# Notebook: a nanobody against a DUF2283 domain

One glutamate, on a strand of the target, takes backbone hydrogen bonds from three consecutive residues of the starting nanobody. The target is a DUF2283 domain-containing protein from Pseudomonadota; DUF marks a domain of unknown function. Structures and outcomes alike are computed: each verdict is a predicted shift in binding, not one observed at the bench.

Target sequence: MKTTYYPEDDILEIHLNDKPVAREVSYGWNLNVSYAADGGIREIVILEARESGLYPIATATERQAA

Starting nanobody: QVQLQESGGGLVQAGGSLRLSCAVSGITFSDATLYWYRQAPGKQRELVAIIFQLGNTMYADSAKGRFTISRDNTKNTVYLQMDNLKPEDTAVYYCNARRDLDAYWGQGTQVTVSS

Predicted complex (target, then binder):
């Protein structure tokens, strides 16, 4: 998975894999999700990502119980 | 070798229409997301429209309702139909193709809208 932010246009791309796109769904005015044939997410594109509070991305790993 | 070549720009009166074309070679066009950007003198480049691999589209507010992005995968070409043009649409228009985390840019085509 690789994340690319384009600051001039406030676009965030989240690229999960290089499989062919089999289906894509737009949610509202600013979010497109593409899917591979196996049903897994292929890529997510977000417009106005910083303005919408979706960028910058912080990641954390939740502590797992033993 | 990846090449993007825009065409169709020119001078037009306000209220008029233009259709921009961008021919793409050197990549699998159907796998690419296609973008139109524009840059007016003294301003930053701004997004105009996106068309995704299977034809979903998104538009900047300035373009919504007036501009239509489309693609023809048999001709490896992305289009921008611009209607009801205004002087503030005057800019160099660039096509951009994004595939597999790579981005490729055209040289741009000038659109000038006179009042």
């Amino acid at each position: 998975m690789k994340t690319t932010y384009y600051p001039e246009d406030d676009i965030l791309e989240i690229h999960l894999n290089d499989k062919p796109v089999a289906r894509e769904v737009s949610y509202g005015w600013n979010l497109n999700v593409s899917y591979a044939a196996d049903g897994g997410i292929r890529e997510i594109v977000i417009l106005e990502a910083r303005e919408s509070g979706l960028y910058p991305i912080a990641t954390a790993t939740e502590r797992q119980a033993a | 070798q990846v090449q993007l070549q825009e065409s169709g720009g020119g001078l037009v009166q306000a209220g008029g229409s233009l259709r921009l074309s961008c021919a793409v070679s050197g990549i699998t066009f159907s796998d690419a997301t296609l973008y139109w950007y524009r840059q007016a003198p003294g301003k930053q480049r701004e997004l105009v429209a996106i068309i995704f691999q299977l034809g979903n589209t998104m538009y900047a507010d300035s373009a919504k309702g007036r501009f239509t992005i489309s693609r023809d995968n048999t001709k490896n070409t992305v289009y921008l139909q611009m209607d009801n043009l205004k002087p503030e649409d005057t800019a160099v228009y660039y096509c951009n193709a994004r595939r597999d985390l790579d981005a490729y840019w055209g040289q741009g085509t000038q659109v000038t809208v006179s009042s």

Numbering is sequential along each chain, not an antibody scheme. The glutamate is target E24, met by binder L54, G55 and N56 in CDR2. Around them, binder F52 lay against target N32 and V45, and M58 covered W29 and its neighbors. In CDR3, binder R98 rested on target Y6 and paired with acidic D9 and E13, while D100 paired with R42 but sat near D18. The starting design was the first running best.

## L101Y

This mutant, with tyrosine for leucine at binder position 101 in CDR3, was neither favored nor disfavored by the calculation. The running best stayed as it was. L101 had rested on target K2 and H15, and Y101 rested on the same pair. The larger aromatic ring probably just replaced one modest contact with another.

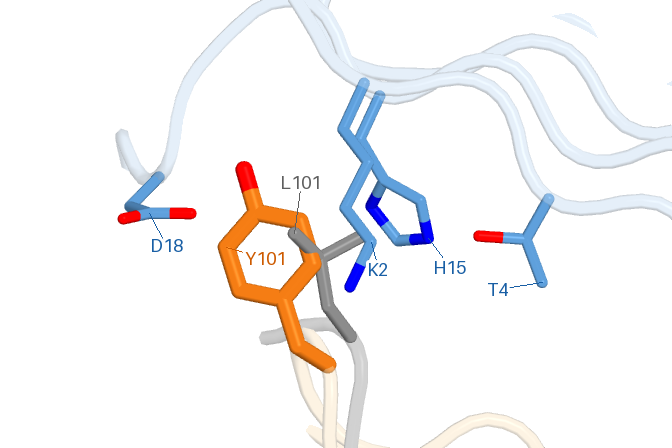
Close-up of L101Y, with the old side chain in gray, the new one in orange and target residues K2, T4, H15 and D18 in blue. Here and below, any dashes link polar atoms that lie close in one sampled model; some don't hold up in repeat predictions, and the text doesn't count them.

## Y35R + L54N

Two replacements, in CDR1 and CDR2, went in together, and the pair was strongly disfavored by the calculation. Neither was kept. Y35 had hydrogen-bonded to target E13; L54 had lain along V21, A22, R23 and E24 while its backbone bonded to E24. The mutant's placement was too uncertain to read new contacts. Polar asparagine probably suits that greasy stretch poorly, but the two effects were not separated.

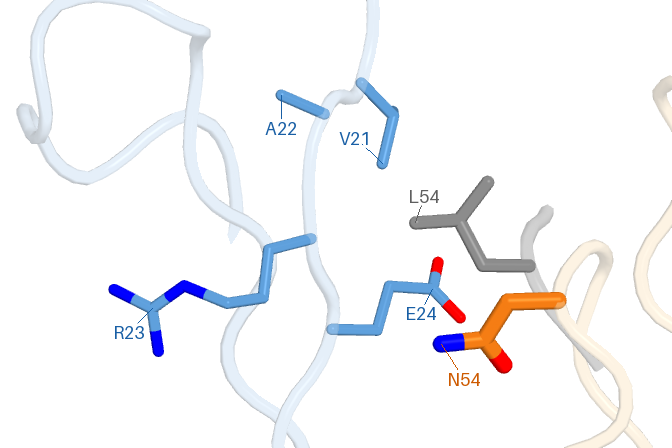
Close-up of L54N beside target residues V21, A22, R23 and E24.

## L101G

Glycine at position 101 was favored by the calculation, and this single replacement became the new running best. The leucine's contact with target K2 and H15 was gone; instead, the backbone of G101 hydrogen-bonded to Y6. Nearby, the D100 backbone bonded to K2 and Q53 reached E43, though R98 lost its salt bridge with E13 and L47 its contact with target L47. Removing the side chain may have let the loop sit closer.

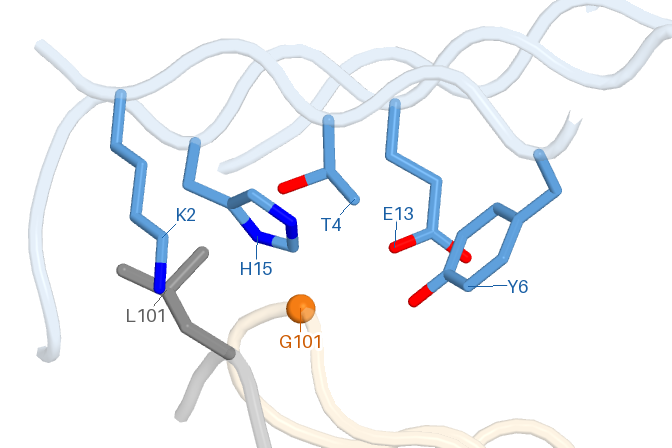
Close-up of L101G with target residues K2, T4, Y6, E13 and H15.

## Y35F + R98Q + G101R

The calculation disfavored this triple mutant, so G101 and its neighbors were retained. Y35, which by now rested on target I11, gave way to a phenylalanine without a steady contact. R98 had paired with D9 and lain on Y6; Q98 only grazed Y6 and E13. R101 lay against K2, positive beside positive, and the backbone bond to Y6 was lost. Losing one useful charge and adding an awkward one may both have hurt, but the trial could not apportion blame.

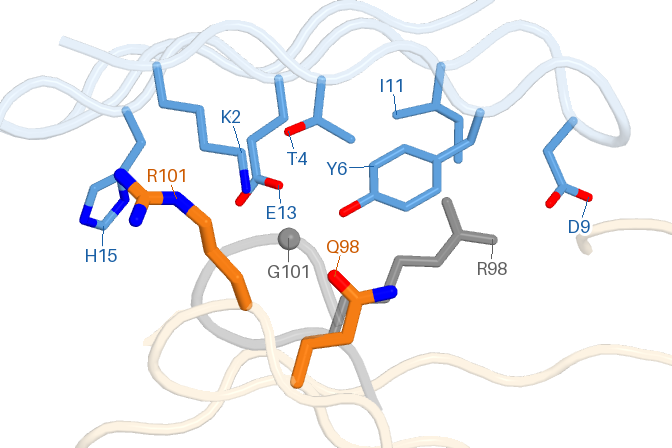
Close-up of R98Q and G101R with target residues K2, T4, Y6, D9, I11, E13 and H15.

## F52L + Q53L + D100S

Two CDR2 replacements and one in CDR3 made a mutant strongly disfavored by the calculation. None was carried forward. In the running best, F52 rested on target N32 and V45, Q53 touched V21 and hydrogen-bonded to E43, and D100 bonded to K2 through its backbone despite lying near D18. No reliable placement emerged for the new side chains. Q53L gave up a polar group beside an acid, a plausible cost, though only one of three changes.

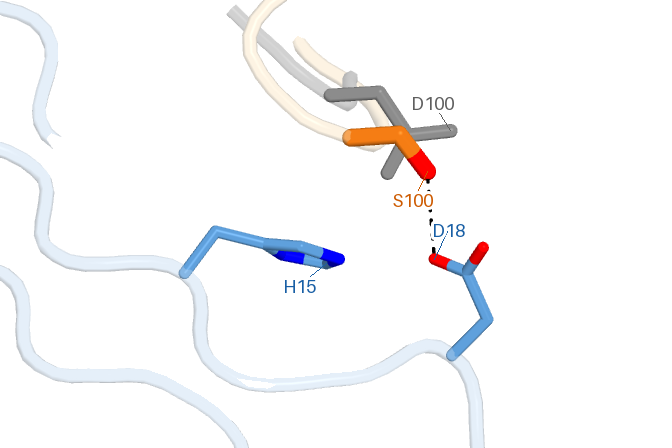
Close-up of D100S with target residues H15 and D18.

## F52N + L54Y + R98K

This combination, too, was strongly disfavored by the calculation, and the running best did not change. It took the aromatic ring from position 52, put a bulky one at 54, and exchanged one positive residue for another at 98. The model gave no dependable view of the resulting contacts. L54 had fitted along target V21 to E24, so tyrosine may have been too large there, but the loss of F52 is an equally open explanation.

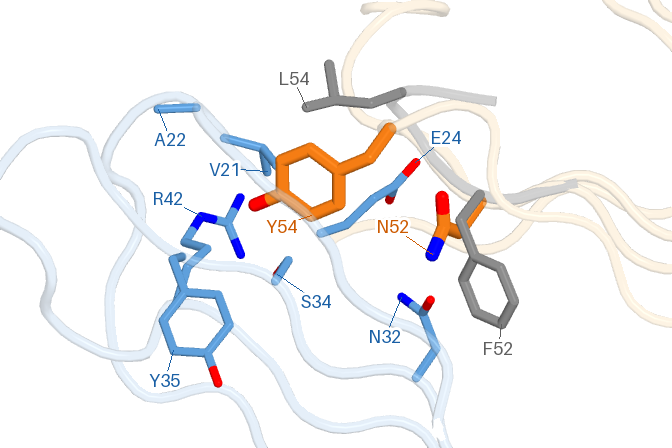
Close-up of F52N and L54Y, laid onto the earlier design's pose, with target residues V21, A22, E24, N32, S34, Y35 and R42.

## R98K

Tested alone, lysine at position 98 left the ranking about level: neither favored nor disfavored by the calculation. The replacement was not adopted. K98 rested on target Y6 and paired with D9, just as R98 had. The only listed loss was Q53's hydrogen bond to E43. Keeping the positive charge probably explains the tie.

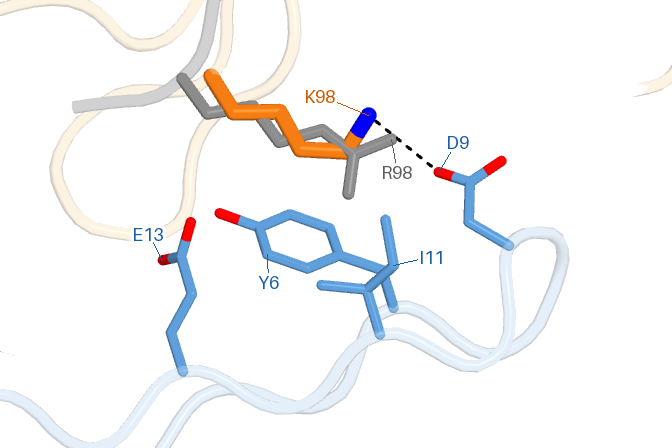
Close-up of R98K with target residues Y6, D9, I11 and E13.

## F52L + D100S

Without any change at position 53, this pair was still strongly disfavored by the calculation; both replacements were dropped. L52 kept target N32 but lost V45, and M58 next door came away from W29 and L31. S100 hydrogen-bonded to D18, removing a clash of like charges, but the backbone bond to K2 was gone. The smaller, non-aromatic side chain at 52 may have loosened the patch, though the contacts do not fully account for so large a drop.

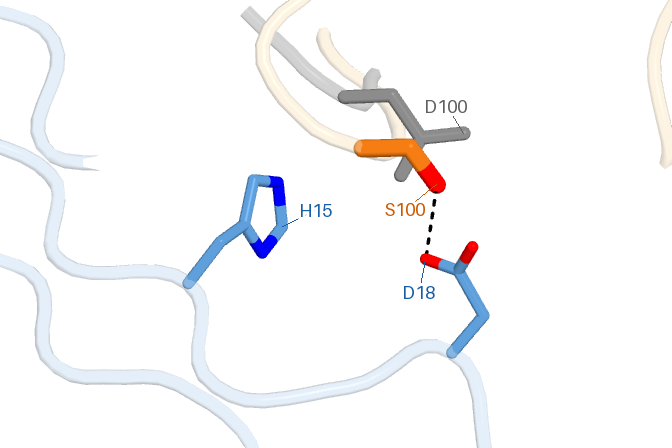
Close-up of D100S with target residues H15 and D18.

## L54I + D100N + D102G

One CDR2 and two CDR3 replacements gave a mutant favored by the calculation. All three joined L101G in the new running best. I54 kept every listed contact of L54, including the backbone bond to target E24. N100 kept its backbone bond to K2 and no longer set a negative charge near D18. D102 had only brushed Y6; G102 bonded to it through its backbone. Elsewhere, D31 paired with R42 and R45 with D9. Shedding negative charge near an acidic target may have helped, but the share of each replacement is unknown.

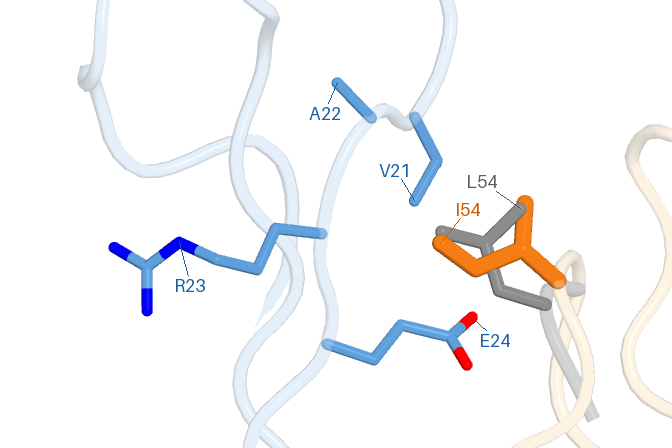
Close-up of L54I with target residues V21, A22, R23 and E24.

## Y35G

Removing the whole side chain at position 35 in CDR1 was neither favored nor disfavored by the calculation, and Y35 stayed. Its contact with target I11 vanished. In exchange, the G101 backbone bonded to Y6 and W105 lay against D9. Those gains may have offset the loss; either way, the tyrosine did not look essential.

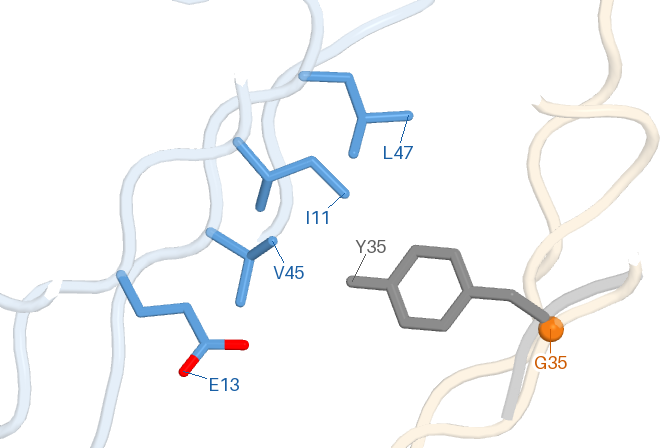
Close-up of Y35G with target residues I11, E13, V45 and L47.

## G102I

Isoleucine at position 102 in CDR3 produced no clear shift: the calculation neither favored nor disfavored it. G102 remained. The backbone bond to target Y6 gave way to a glancing touch, and D31 lost its salt bridge with R42. Nothing in the listed contacts explains why those losses cost so little.

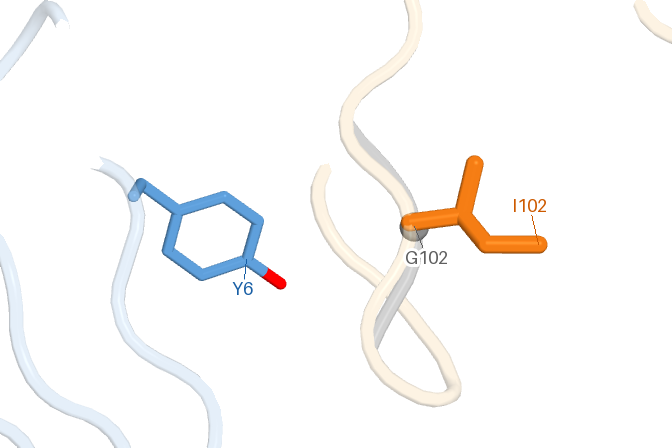
Close-up of G102I with target residue Y6.

## D31E + G55R + G101K

Three replacements, one in each CDR, made a mutant disfavored by the calculation, and none was kept. D31 had paired with target R42, but the longer E31 held no steady contact. R55 skimmed E24 without the backbone bond that G55 had made. K101 brought a positive charge near K2. The G102 bond to Y6 and the Q53 bond to E43 also disappeared. Like charges at K101 and K2 are one likely cost among several.

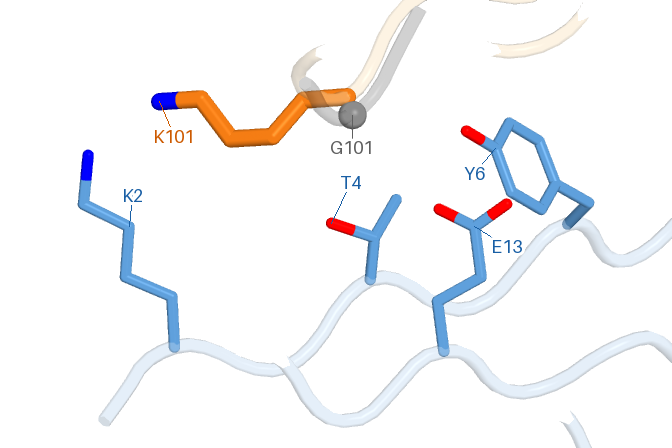
Close-up of G101K with target residues K2, T4, Y6 and E13.

## F52L

Leucine at position 52, now on its own, was disfavored by the calculation, and F52 was retained. The aromatic ring had covered target N32 and V45. L52 touched N32 and E24 but not V45, while M58 lost L31 and G102 lost its bond to Y6. The smaller side chain probably filled this CDR2 patch less well.

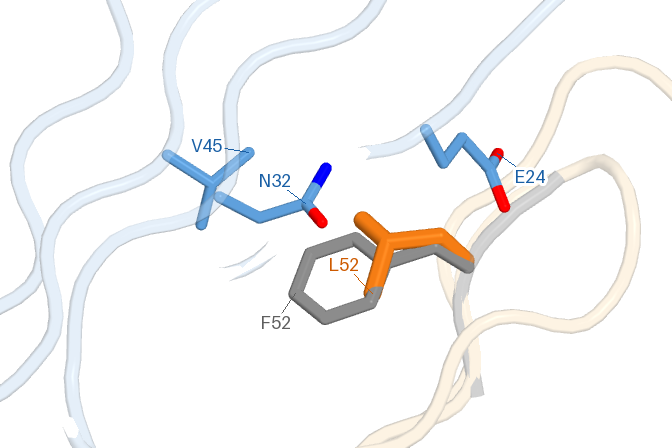
Close-up of F52L with target residues E24, N32 and V45.

## Y35F

The calculation neither favored nor disfavored phenylalanine at position 35, so the running best kept its tyrosine. F35 rested on target I11 as Y35 had. Y37 regained a hydrogen bond to D9, while R45 lost its salt bridge there and G102 its bond to Y6. The hydroxyl made no listed contact in the running best, which fits its being dispensable.

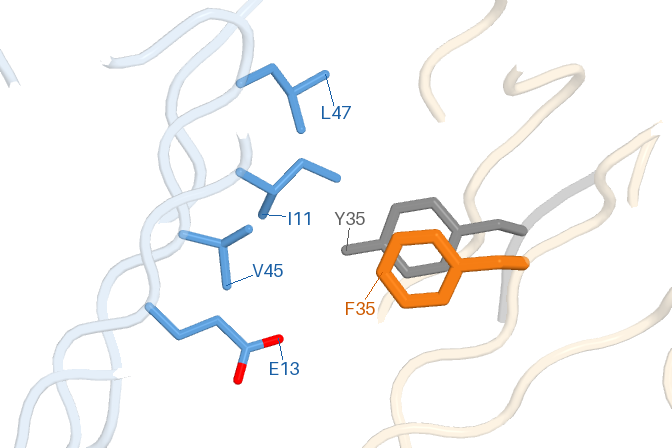
Close-up of Y35F with target residues I11, E13, V45 and L47.

## D31L + Q53D + R99Y

This mutant, changed in CDR1, CDR2 and CDR3, was disfavored by the calculation; all three replacements were set aside. L31 grazed target D18, K19, P20 and R42 but could not replace D31's salt bridge with R42. D53 kept V21 and the backbone bond to E24, yet put a negative charge near E24 and E43. Position 99 had no steady contact before or after. Repulsion at 53 and the lost charge pair at 31 are both plausible causes.

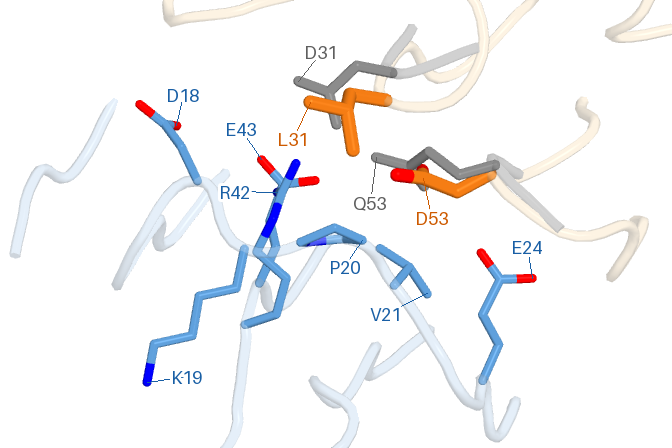
Close-up of D31L and Q53D with target residues D18, K19, P20, V21, E24, R42 and E43.

## R98K + A103S

Lysine at 98 returned, now with serine at 103, and the pair was favored by the calculation. Both were carried forward. K98 again matched R98, resting on target Y6 and pairing with D9, and S103 lay on Y6 as A103 had. The listed gains were elsewhere: Y37 bonded to D9, R45 to the backbone of E8, and W105 to E8. D31's salt bridge with R42 was lost. R98K alone had been neutral in an earlier background, so serine or the combination may matter, but neither was isolated.

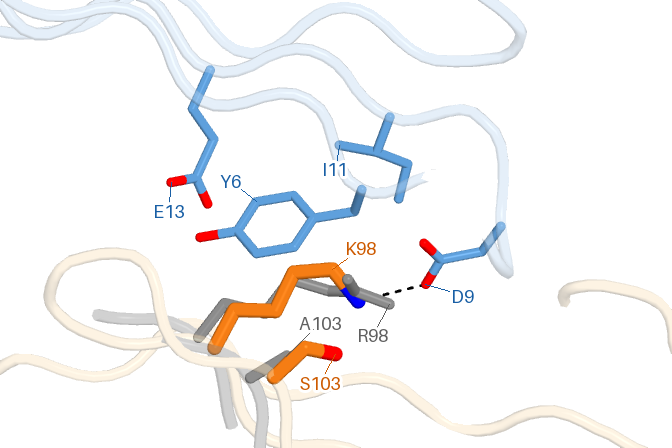
Close-up of R98K and A103S with target residues Y6, D9, I11 and E13.

## The final design

The last running best was the overall best, strongly favored by the calculation over the starting design. It carried L54I, R98K, D100N, L101G, D102G and A103S.

Final nanobody: QVQLQESGGGLVQAGGSLRLSCAVSGITFSDATLYWYRQAPGKQRELVAIIFQIGNTMYADSAKGRFTISRDNTKNTVYLQMDNLKPEDTAVYYCNAKRNGGSYWGQGTQVTVSS

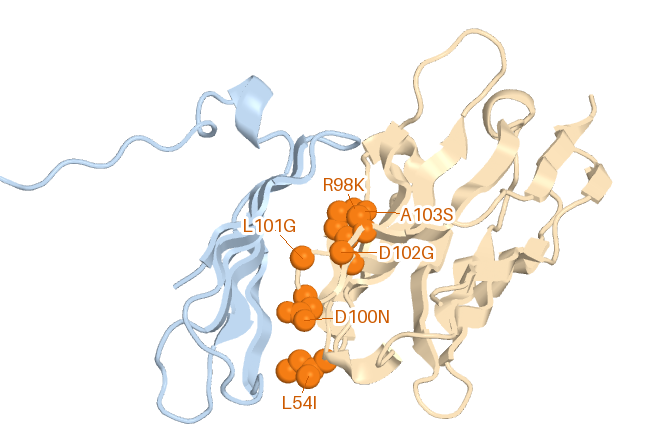
The whole final complex, with the target in pale blue, the binder in pale orange and the side chains that differ from the start as orange spheres.

## What this target wants from a binder

The predictions favor a CDR2 that runs along target V21 to E24 and bonds to E24 through its backbone. Position 54 suits a mid-sized aliphatic side chain: leucine and isoleucine held the contacts, while asparagine and tyrosine appeared only in strongly disfavored combinations. Position 52 favors phenylalanine over leucine, the clearest single-replacement lesson here. N56 and M58, never varied, complete the patch by reaching S26, N32 and the surface around W29.

In CDR3, position 98 wants a positive charge facing target D9; lysine and arginine served about equally when compared directly. Position 101 favors glycine over leucine, and the mutants with arginine or lysine there, close to K2, fared worse, though always alongside other changes. Asparagine at 100 and glycine at 102 came in with a favored group, but isoleucine at 102 did no evident harm.

Position 35 tolerates tyrosine, phenylalanine or glycine. Added negative charge at 53, near E24 and E43, is best avoided, with the caution that it was tested only in company. The D31 salt bridge with R42 looks optional, since the final design lacks it.